Student: The target is an HNH domain-containing protein from a marine sediment metagenome.

Target sequence: MKIKIDPLDKLVAKYIKLRDKWCQRCSGTSGLQTAHFHSRRKRSVRYDEDNLCLLCFGCHSYLDGNPLEKVEFFKQRLGDRFDFLVARANRPAKPDKSAIALYLKERIKEME

Starting antibody Fv: VH: DVQLQESGPGLVKPSQSLSLTCTVTGYSITDILYGNWIRQFPGNKLEWMGYIYSNGNTSYNPSLKSRISITRDTSKNQFFLQLNSVTTEDTATYYCAILSGGEFYWGQGTLVTVSA VL: DIVLTQSPTIMSVSPGEKVTLTCSASSSVSTNIFYWYQQKPGSSPKVWIYSASNLASGVPARFSGSGSGTSYSLTISSMEAEDAASYFCLQRTVTPWTFGGGTKLELK

This is the structural model for those sequences.
């Protein structure tokens, strides 16, 4: 079964594109995608800004095909926040979609 | 109009530490993705030494781990290389380089000679 | 570590001749972060080709790059005197980032 992209997924992707500007691995500016560390199946972190970054297609494909390198990339990127992200992902929690949407809309408004 | 300039001692004695500064003008180092140190040996072999990432975290070539440290001072728009316990095999031209927005900018390089 | 092997170490070419420089990787690398650098004596290396095939700004159209996986090449369709330099490949697929040993291209 496939996870369907919802409006909040699109909202967070817009925020991440504004926050990150270019590929966070290679600094390239073409073919940019929003990449997840934990899949969308991990509902507690699905819309979590630390769970996402902007990657070009080449870097995204490489890290998805090389799980150990993906872990090291996110550890380096997040530093101390990496362990907190993992802890949030391992706790069953329903995301407060309304609160998240309000937060993301405010962050996007500040950047636009 | 982005410029990088390496500075530091050109002569270092064996067993001492090599310390270099990269001064960046025309670009804020808080906006870079990677700040790099790269060296070129006599005979022209190039070696990536390590980087400092945009959040201040570092990655080092395993051949230099334990001896290398890369740091930055965002208020001075500078990042730094320290290489401990040098030997004559560390004689090289040292470059700083930044990577941001798809662009790679290199300094002019500074020769460091390790000699008794 | 990914080892990049460039052969030959020195290549002598007559003006107007086609030049092909090769770079072999010990394991597969991503083309989007594979580079060629040109370096002349007394100068820092300059990015010449990025993403395996894209010419850096100011690079003459006689240069081209190609390759994927473990095999990459830089081609000069017609050798000019100003093209005499050392050429290095670089991979940034995995750390440590590694350069090839270089090919010194000379004018005959």
């Amino acid at each position: 079964m496939k996870i369907k992209i919802d409006p909040l997924d699109k909202l967070v992707a817009k925020y991440i594109k504004l926050r990150d500007k270019w590929c966070q691995r290679c600094s390239g500016t073409s073919g940019l995608q929003t990449a997840h560390f934990h899949s969308r199946r991990k509902r507690s972190v699905r819309y979590d800004e630390d769970n996402l970054c902007l990657l070009c297609f080449g870097c995204h494909s490489y890290l998805d095909g090389n799980p150990l390198e993906k872990v090291e990339f996110f550890k380096q990127r997040l530093g101390d926040r990496f362990d907190f992200l993992v802890a949030r992902a391992n706790r069953p929690a329903k995301p407060d979609k309304s609160a998240i949407a309000l937060y993301l809309k405010e962050r996007i408004k500040e950047m636009e | 109009d982005v410029q990088l300039q390496e500075s530091g001692p050109g002569l270092v004695k064996p067993s001492q530490s090599l310390s270099l500064t990269c001064t960046v003008t025309g670009y804020s180092i808080t906006d870079i993705l990677y700040g790099n140190w790269i060296r070129q040996f006599p005979g022209n072999k190039l070696e990536w030494m390590g980087y400092i990432y945009s959040n201040g975290n570092t990655s080092y070539n395993p051949s230099l781990k334990s001896r290398i440290s890369i740091t930055r001072d965002t208020s001075k728009n500078q990042f730094f290389l320290q290489l401990n316990s040098v030997t004559t095999e560390d004689t090289a031209t040292y470059y700083c380089a930044i990577l941001s927005g798809g662009e790679f900018y290199w300094g002019q390089g500074t020769l460091v000679t390790v000699s008794a | 570590d990914i080892v990049l092997t460039q052969s030959p170490t020195i290549m002598s070419v007559s003006p107007g001749e086609k030049v092909t420089l090769t770079c072999s990787a010990s394991s597969s690398v991503s083309t989007n972060i594979f580079y060629w650098y040109q370096q002349k004596p007394g100068s820092s290396p300059k990015v010449w080709i990025y993403s395996a095939s894209n010419l850096a700004s100011g690079v003459p159209a006689r240069f081209s790059g190609s390759g994927s996986g473990t095999s990459y090449s830089l081609t000069i369709s017609s050798m000019e005197a100003e093209d005499a330099a050392s050429y290095f490949c670089l991979q940034r697929t995995v750390t440590p980032w590694t350069f090839g040993g270089g090919t010194k291209l000379e004018l005959k």

Tutor: All the structures and binding effects we discuss are computed, with none measured in a laboratory.

Student: Take H:Y51F, H:S100Y and H:E103N, numbering sequentially along the heavy (H:) and light (L:) chains and leaving target residues unprefixed. What consequence do they have for binding?

Tutor: Predicted binding becomes weaker, so the start remains our reference. Without its hydroxyl, H:F51 still lies against Q76 but cannot hydrogen-bond to it. H:Y100 leans on W22, which the serine only grazed, and H:N103 loses a faint contact with S27. The lost bond may matter, but the swaps come together.

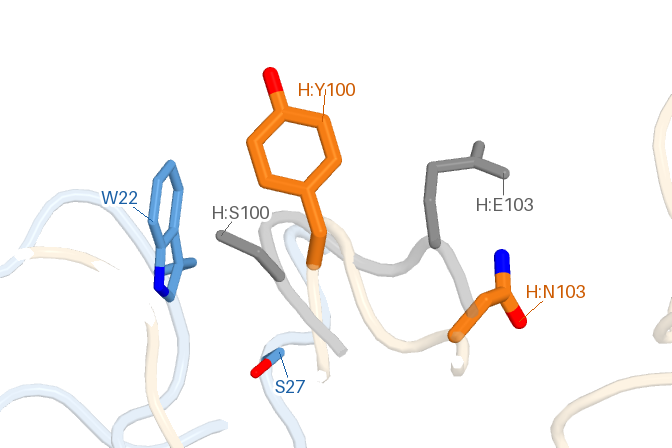
H:S100Y and H:E103N near W22 and S27, with old side chains gray, new ones orange and target residues blue. In every panel, a dashed line is a polar contact in that particular model; the text follows the consensus of the predictions, so the two can differ.

Student: Is binding worse or better with H:Y53R?

Tutor: Neither; it is predicted to be about the same, and the reference stays. In CDR-H2, the tyrosine hydrogen-bonds to R77 and the Q24 backbone. Arginine gives up those bonds and puts like charge near R77, but rests against Q76 and R77. That packing, with a new bond from the H:G101 backbone to S27, may compensate.

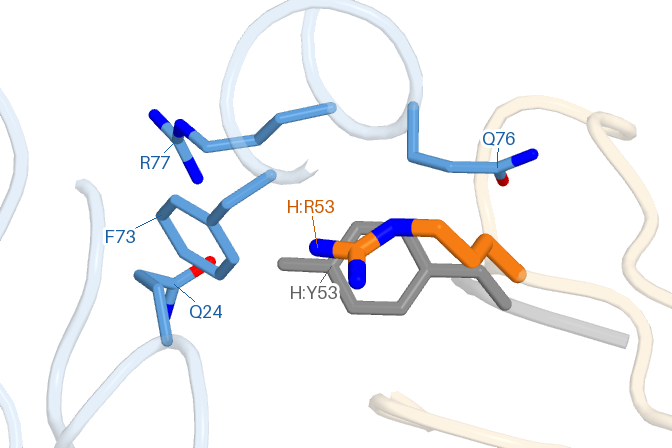
H:Y53R with Q24, F73, Q76 and R77.

Student: What's the verdict on L:S30D?

Tutor: Favourable: modelled binding improves, and this becomes the reference. The CDR-L1 serine only brushes Y62, whereas aspartate sits against it and forms a salt bridge with R25. Nearby bonds rearrange: L:N32 gains one to the G58 backbone, L:R92 switches from the C26 backbone to that of R25, and H:Y34 and L:T93 lose theirs to R25. Pairing with the arginine's charge probably drives the gain.

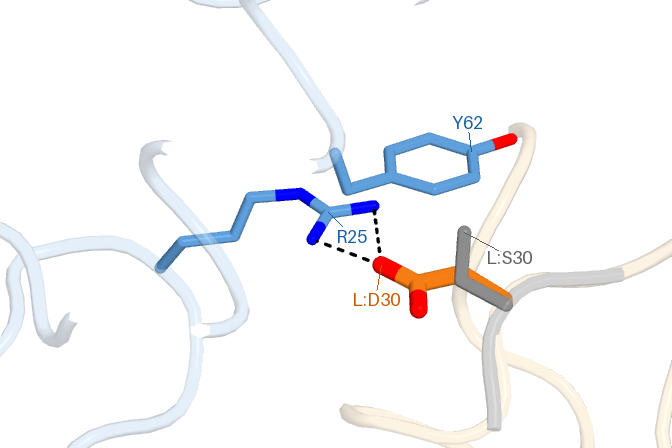
L:S30D with R25 and Y62, the old binder laid onto the new pose.

Student: What do H:S54Y, L:N32S and L:T95S do to binding?

Tutor: They weaken it in the prediction, so we drop them. H:Y54 adds packing and a hydrogen bond at R77, and H:Y34 regains its bond to R25. However, the shorter L:S32 loses the asparagine's fit against G58 and its bond to that backbone, a plausible cost. L:95 makes no lasting contact either way.

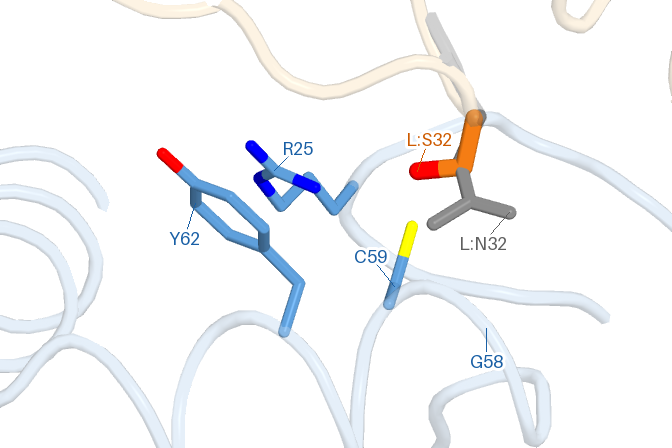
L:N32S with R25, G58, C59 and Y62.

Student: Do we fare worse or better with H:N55S, L:I33V and L:P96S?

Tutor: Better, by the prediction, and all three enter the reference. H:S55 bonds to the backbones of Q76 and R77, where the asparagine reaches only R77. L:V33 preserves the isoleucine's packing against R25 and C26. L:96 stays off the target, but L:V94 now settles against E72 and F73, and H:Y34 bonds to the R25 backbone again. Removing proline might let CDR-L3 adjust, though no swap can be credited alone.

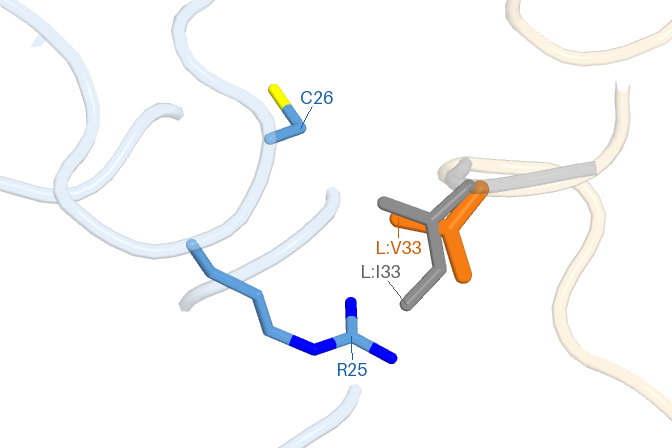
L:I33V with R25 and C26.

Student: And the verdict on H:Y27L?

Tutor: Neutral. Computed binding is essentially unchanged, and we keep the reference. The CDR-H1 tyrosine lies against W22, while leucine has no lasting contact, so that ring contact seems dispensable.

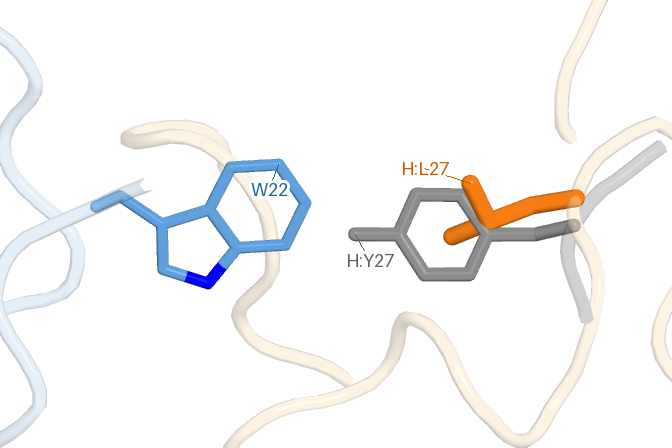
H:Y27L with W22.

Student: What consequence do H:S59V, H:L99I and H:G101R have?

Tutor: Binding is predicted to strengthen, making this the new reference. H:V59 presses against Q76, which the serine hardly reaches. In CDR-H3, H:R101 lies against W22 in place of the glycine's backbone bond to S27, and H:I99 touches S27 more lightly than leucine. H:Y51 gains a bond to Q76 and H:N57 one to the R77 backbone, while H:T58 loses its bond to Q76. Arginine suits a tryptophan's face, but the credit can't be divided.

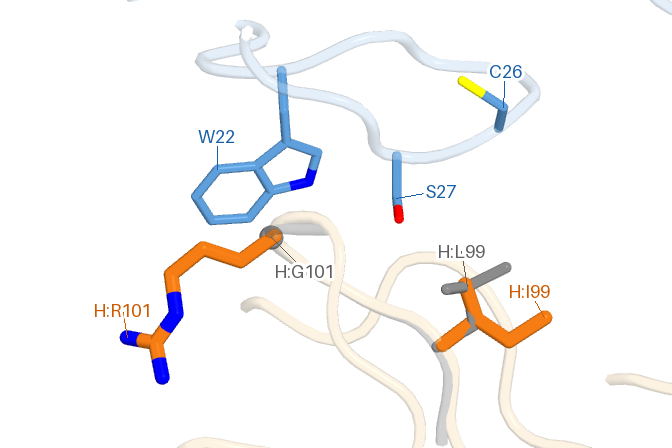
H:G101R and H:L99I with W22, C26 and S27.

Student: Is binding worse or better with H:R101K, L:T31S and L:V33G?

Tutor: Much worse, as modelled, so the reference holds. Lysine still reaches W22, and L:31 is off the target before and after. Glycine at L:33 removes the side chain covering R25 and C26. L:N32 also loses its hold on G58, and H:Y51 its bond to Q76, despite some new contacts elsewhere. Since isoleucine and valine both fill L:33, I suspect the glycine most.

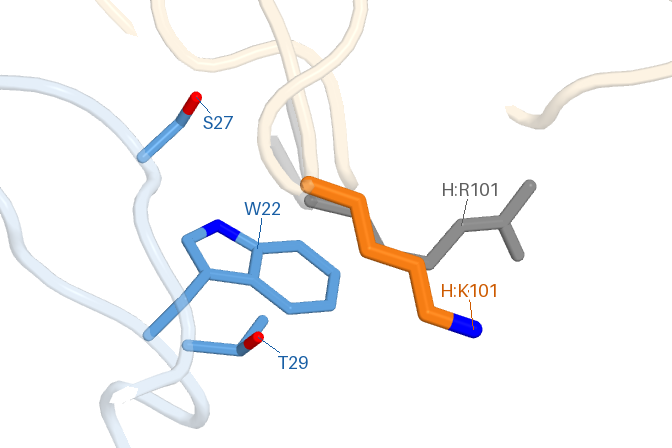
H:R101K with W22, S27 and T29.

Student: What's the verdict on H:L33T, H:R101I and L:V94N?

Tutor: Strongly unfavourable, with far weaker predicted binding, and we discard them. In the reference, H:L33 rests against Q24 and S27, H:R101 against W22, and L:V94 against E72, F73 and Q76. Disturbing these patches together may be too much, but the variant has no reliable placement from which to read new contacts.

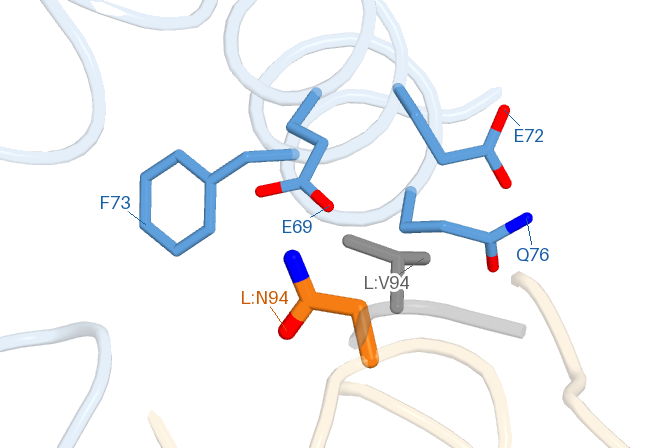
L:V94N with E69, E72, F73 and Q76.

Student: What happens to binding with H:Y53N, H:N57D and L:V94N?

Tutor: It is expected to become much weaker; the reference stands. H:N53 loses the tyrosine's bonds and most of its packing. H:D57 loses the bonds to the Q76 and R77 backbones, perhaps because aspartate cannot donate a hydrogen to a carbonyl. L:N94 gives up the valine's packing and its backbone bond to E69. Both designs containing L:V94N fare badly, though neither isolates it.

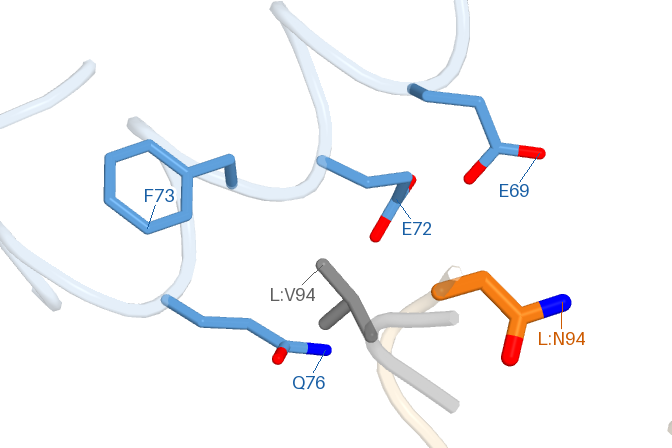
L:V94N beside E69, E72, F73 and Q76.

Student: Worse or better with H:Y27R, H:Y34N and H:S100Y?

Tutor: Far worse in the prediction, so none is kept. H:R27 loses only a faint touch on W22, and H:Y100 again leans on that ring. H:N34, however, loses the tyrosine's packing against R25 and its bond to that backbone. H:Y51 and H:Y53 lose their hydrogen bonds too. Asparagine may be too short to do the tyrosine's job, though the other swaps could contribute.

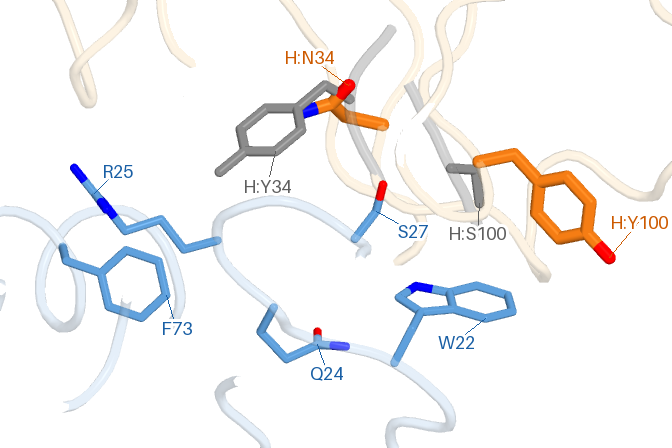
H:Y34N and H:S100Y with W22, Q24, R25, S27 and F73.

Student: Your verdict on H:I99S, H:G102L and L:D30L?

Tutor: Very unfavourable: computed binding falls sharply, and the reference is unchanged. No dependable pose emerges, so I can only reason from the old contacts. Leucine at L:30 cannot form the salt bridge with R25. H:G102 bonds to S27 through its backbone, an approach that a bulky side chain might obstruct. H:I99 has only light contact with C26 and S27 to lose.

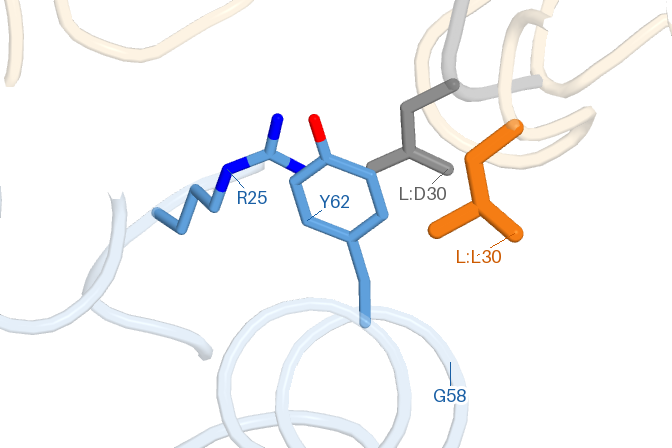
L:D30L with R25, G58 and Y62.

Student: What consequence do H:Y51F, H:V59I and L:T93P have for binding?

Tutor: It becomes much weaker in the model, and we leave them behind. H:F51 again loses the hydrogen bond to Q76, while H:I59 keeps the valine's packing there. L:P93 draws back from E69, and L:V33 slips off C26, although L:R92 gains a bond to that residue's backbone. The missing hydroxyl and a proline constraining CDR-L3 are both plausible causes.

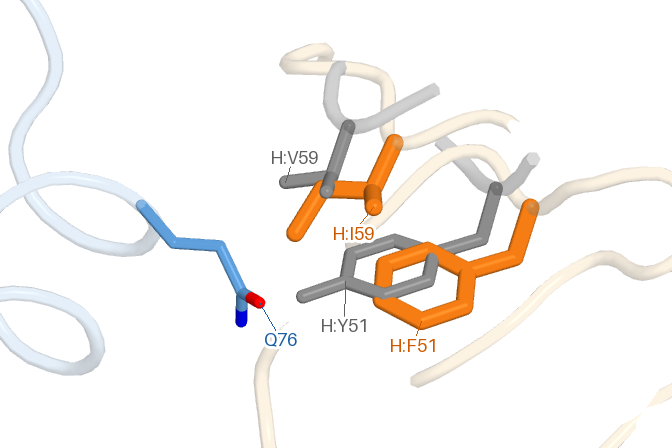
H:Y51F and H:V59I with Q76.

Student: Is binding worse or better with H:S100E alone?

Tutor: Worse, the prediction says, so serine stays. It skims W22 and S27, while glutamate skims only S27 and finds no charged partner. H:V59 loses its packing against Q76, but H:S55 and H:R101 gain hydrogen bonds. These mixed changes don't clearly explain the decline.

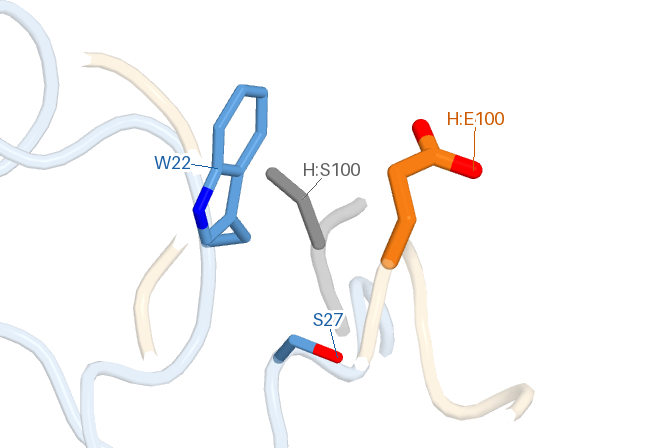
H:S100E with W22 and S27.

Student: What's the verdict on H:Y53K, H:S55K and H:S100P?

Tutor: Heavily unfavourable, with predicted binding far below the reference, which we retain. The variant can't be positioned with confidence. Both lysines replace residues that bond to R77, so repulsion is conceivable, but arginine at H:53 is tolerated in the earlier design, so positive charge there is not enough to explain it. Proline might also distort CDR-H3.

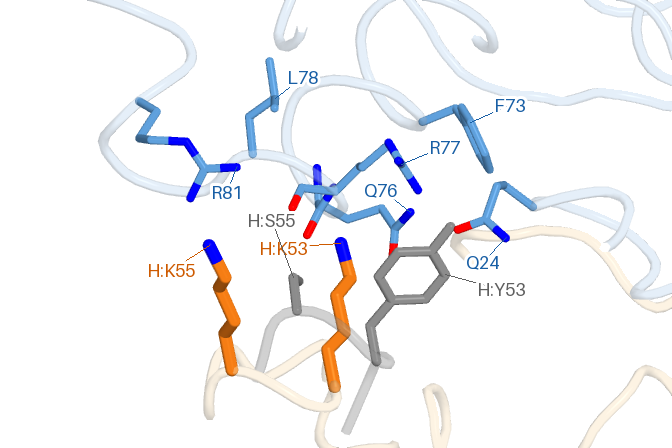
H:Y53K and H:S55K with Q24, F73, Q76, R77, L78 and R81, the variant laid onto the earlier design's pose.

Student: How is binding affected by H:D31T, H:S54D and L:D30Y?

Tutor: It is predicted to weaken greatly, and none carries forward. The salt bridges from H:D31 to K21 and from L:D30 to R25 disappear, and H:D54 makes no lasting contact. The antibody adopts a different pose, with L:Y30 against the target's I100 and Y103. Those charge pairs may help fix the original orientation.

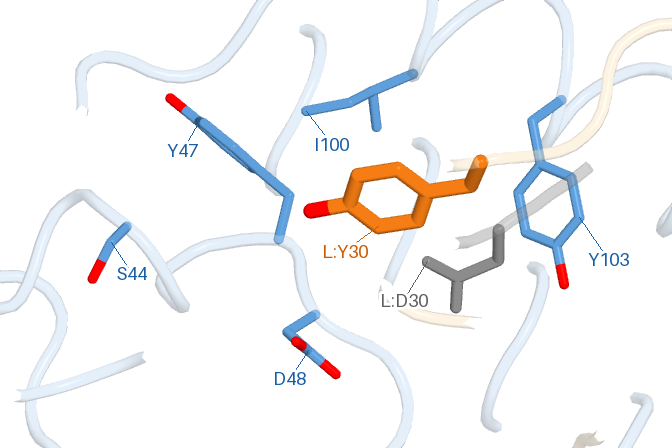
L:D30Y with S44, Y47, D48, I100 and Y103, the old binder laid onto the new pose.

Student: Is H:S55P worse or better for binding?

Tutor: Worse, as computed, and the reference stays. Serine hydrogen-bonds to the R77 backbone, whereas proline only brushes that residue. Both asparagine and serine can donate a hydrogen bond here and proline cannot, which probably explains the loss.

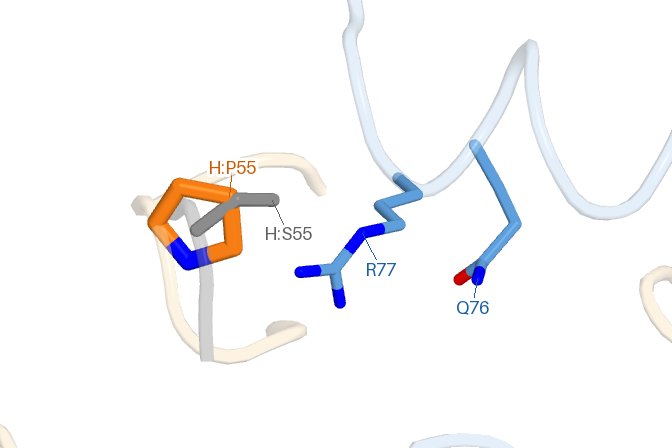
H:S55P with Q76 and R77.

Student: Which design comes out best overall?

Tutor: The one carrying L:S30D, H:N55S, L:I33V, L:P96S, H:S59V, H:L99I and H:G101R. It is predicted to bind far better than the start, with a confidently modelled interface.

Its sequence is: VH: DVQLQESGPGLVKPSQSLSLTCTVTGYSITDILYGNWIRQFPGNKLEWMGYIYSSGNTVYNPSLKSRISITRDTSKNQFFLQLNSVTTEDTATYYCAIISRGEFYWGQGTLVTVSA VL: DIVLTQSPTIMSVSPGEKVTLTCSASSSVDTNVFYWYQQKPGSSPKVWIYSASNLASGVPARFSGSGSGTSYSLTISSMEAEDAASYFCLQRTVTSWTFGGGTKLELK

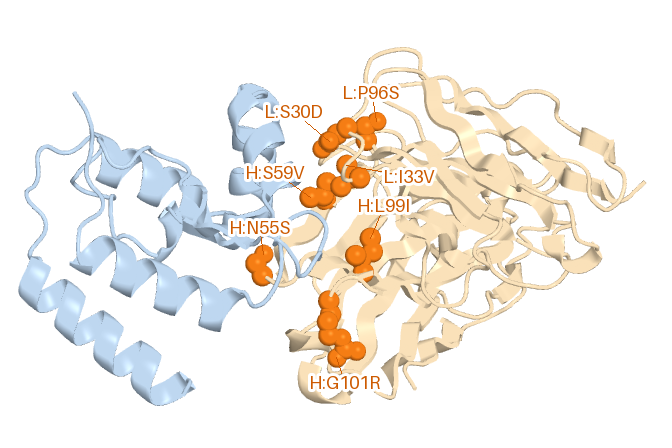
The whole final complex, with the target pale blue, the binder pale orange and side chains that differ from the start as orange spheres.

Student: So what does this target want from a binder?

Tutor: The predictions favor gripping the loop from K21 to S27 together with the helical residues from E69 to R77. On the loop side, they favor aspartate at L:30 opposite R25, the one gain traced to a single swap, and at H:31 opposite K21. Tyrosine H:34 and aliphatic side chains at H:33 and L:33 cover the loop, the long H:R101 meets W22, and glycine at H:102 bonds to S27. Nearby, L:N32 holds the G58 backbone.

On the helical side, they favor hydrogen-bond donors at H:51, H:55 and H:57 facing Q76 and R77, a large side chain such as tyrosine at H:53, and valines at H:59 and L:94 for packing.

They disfavor proline at H:55 and glutamate at H:100, each tested alone. Less certainly, since the swaps come in groups, they argue against removing either aspartate or the H:Y51 hydroxyl, shrinking H:34, L:32 or L:33, making L:94 polar, and adding bulk at H:102.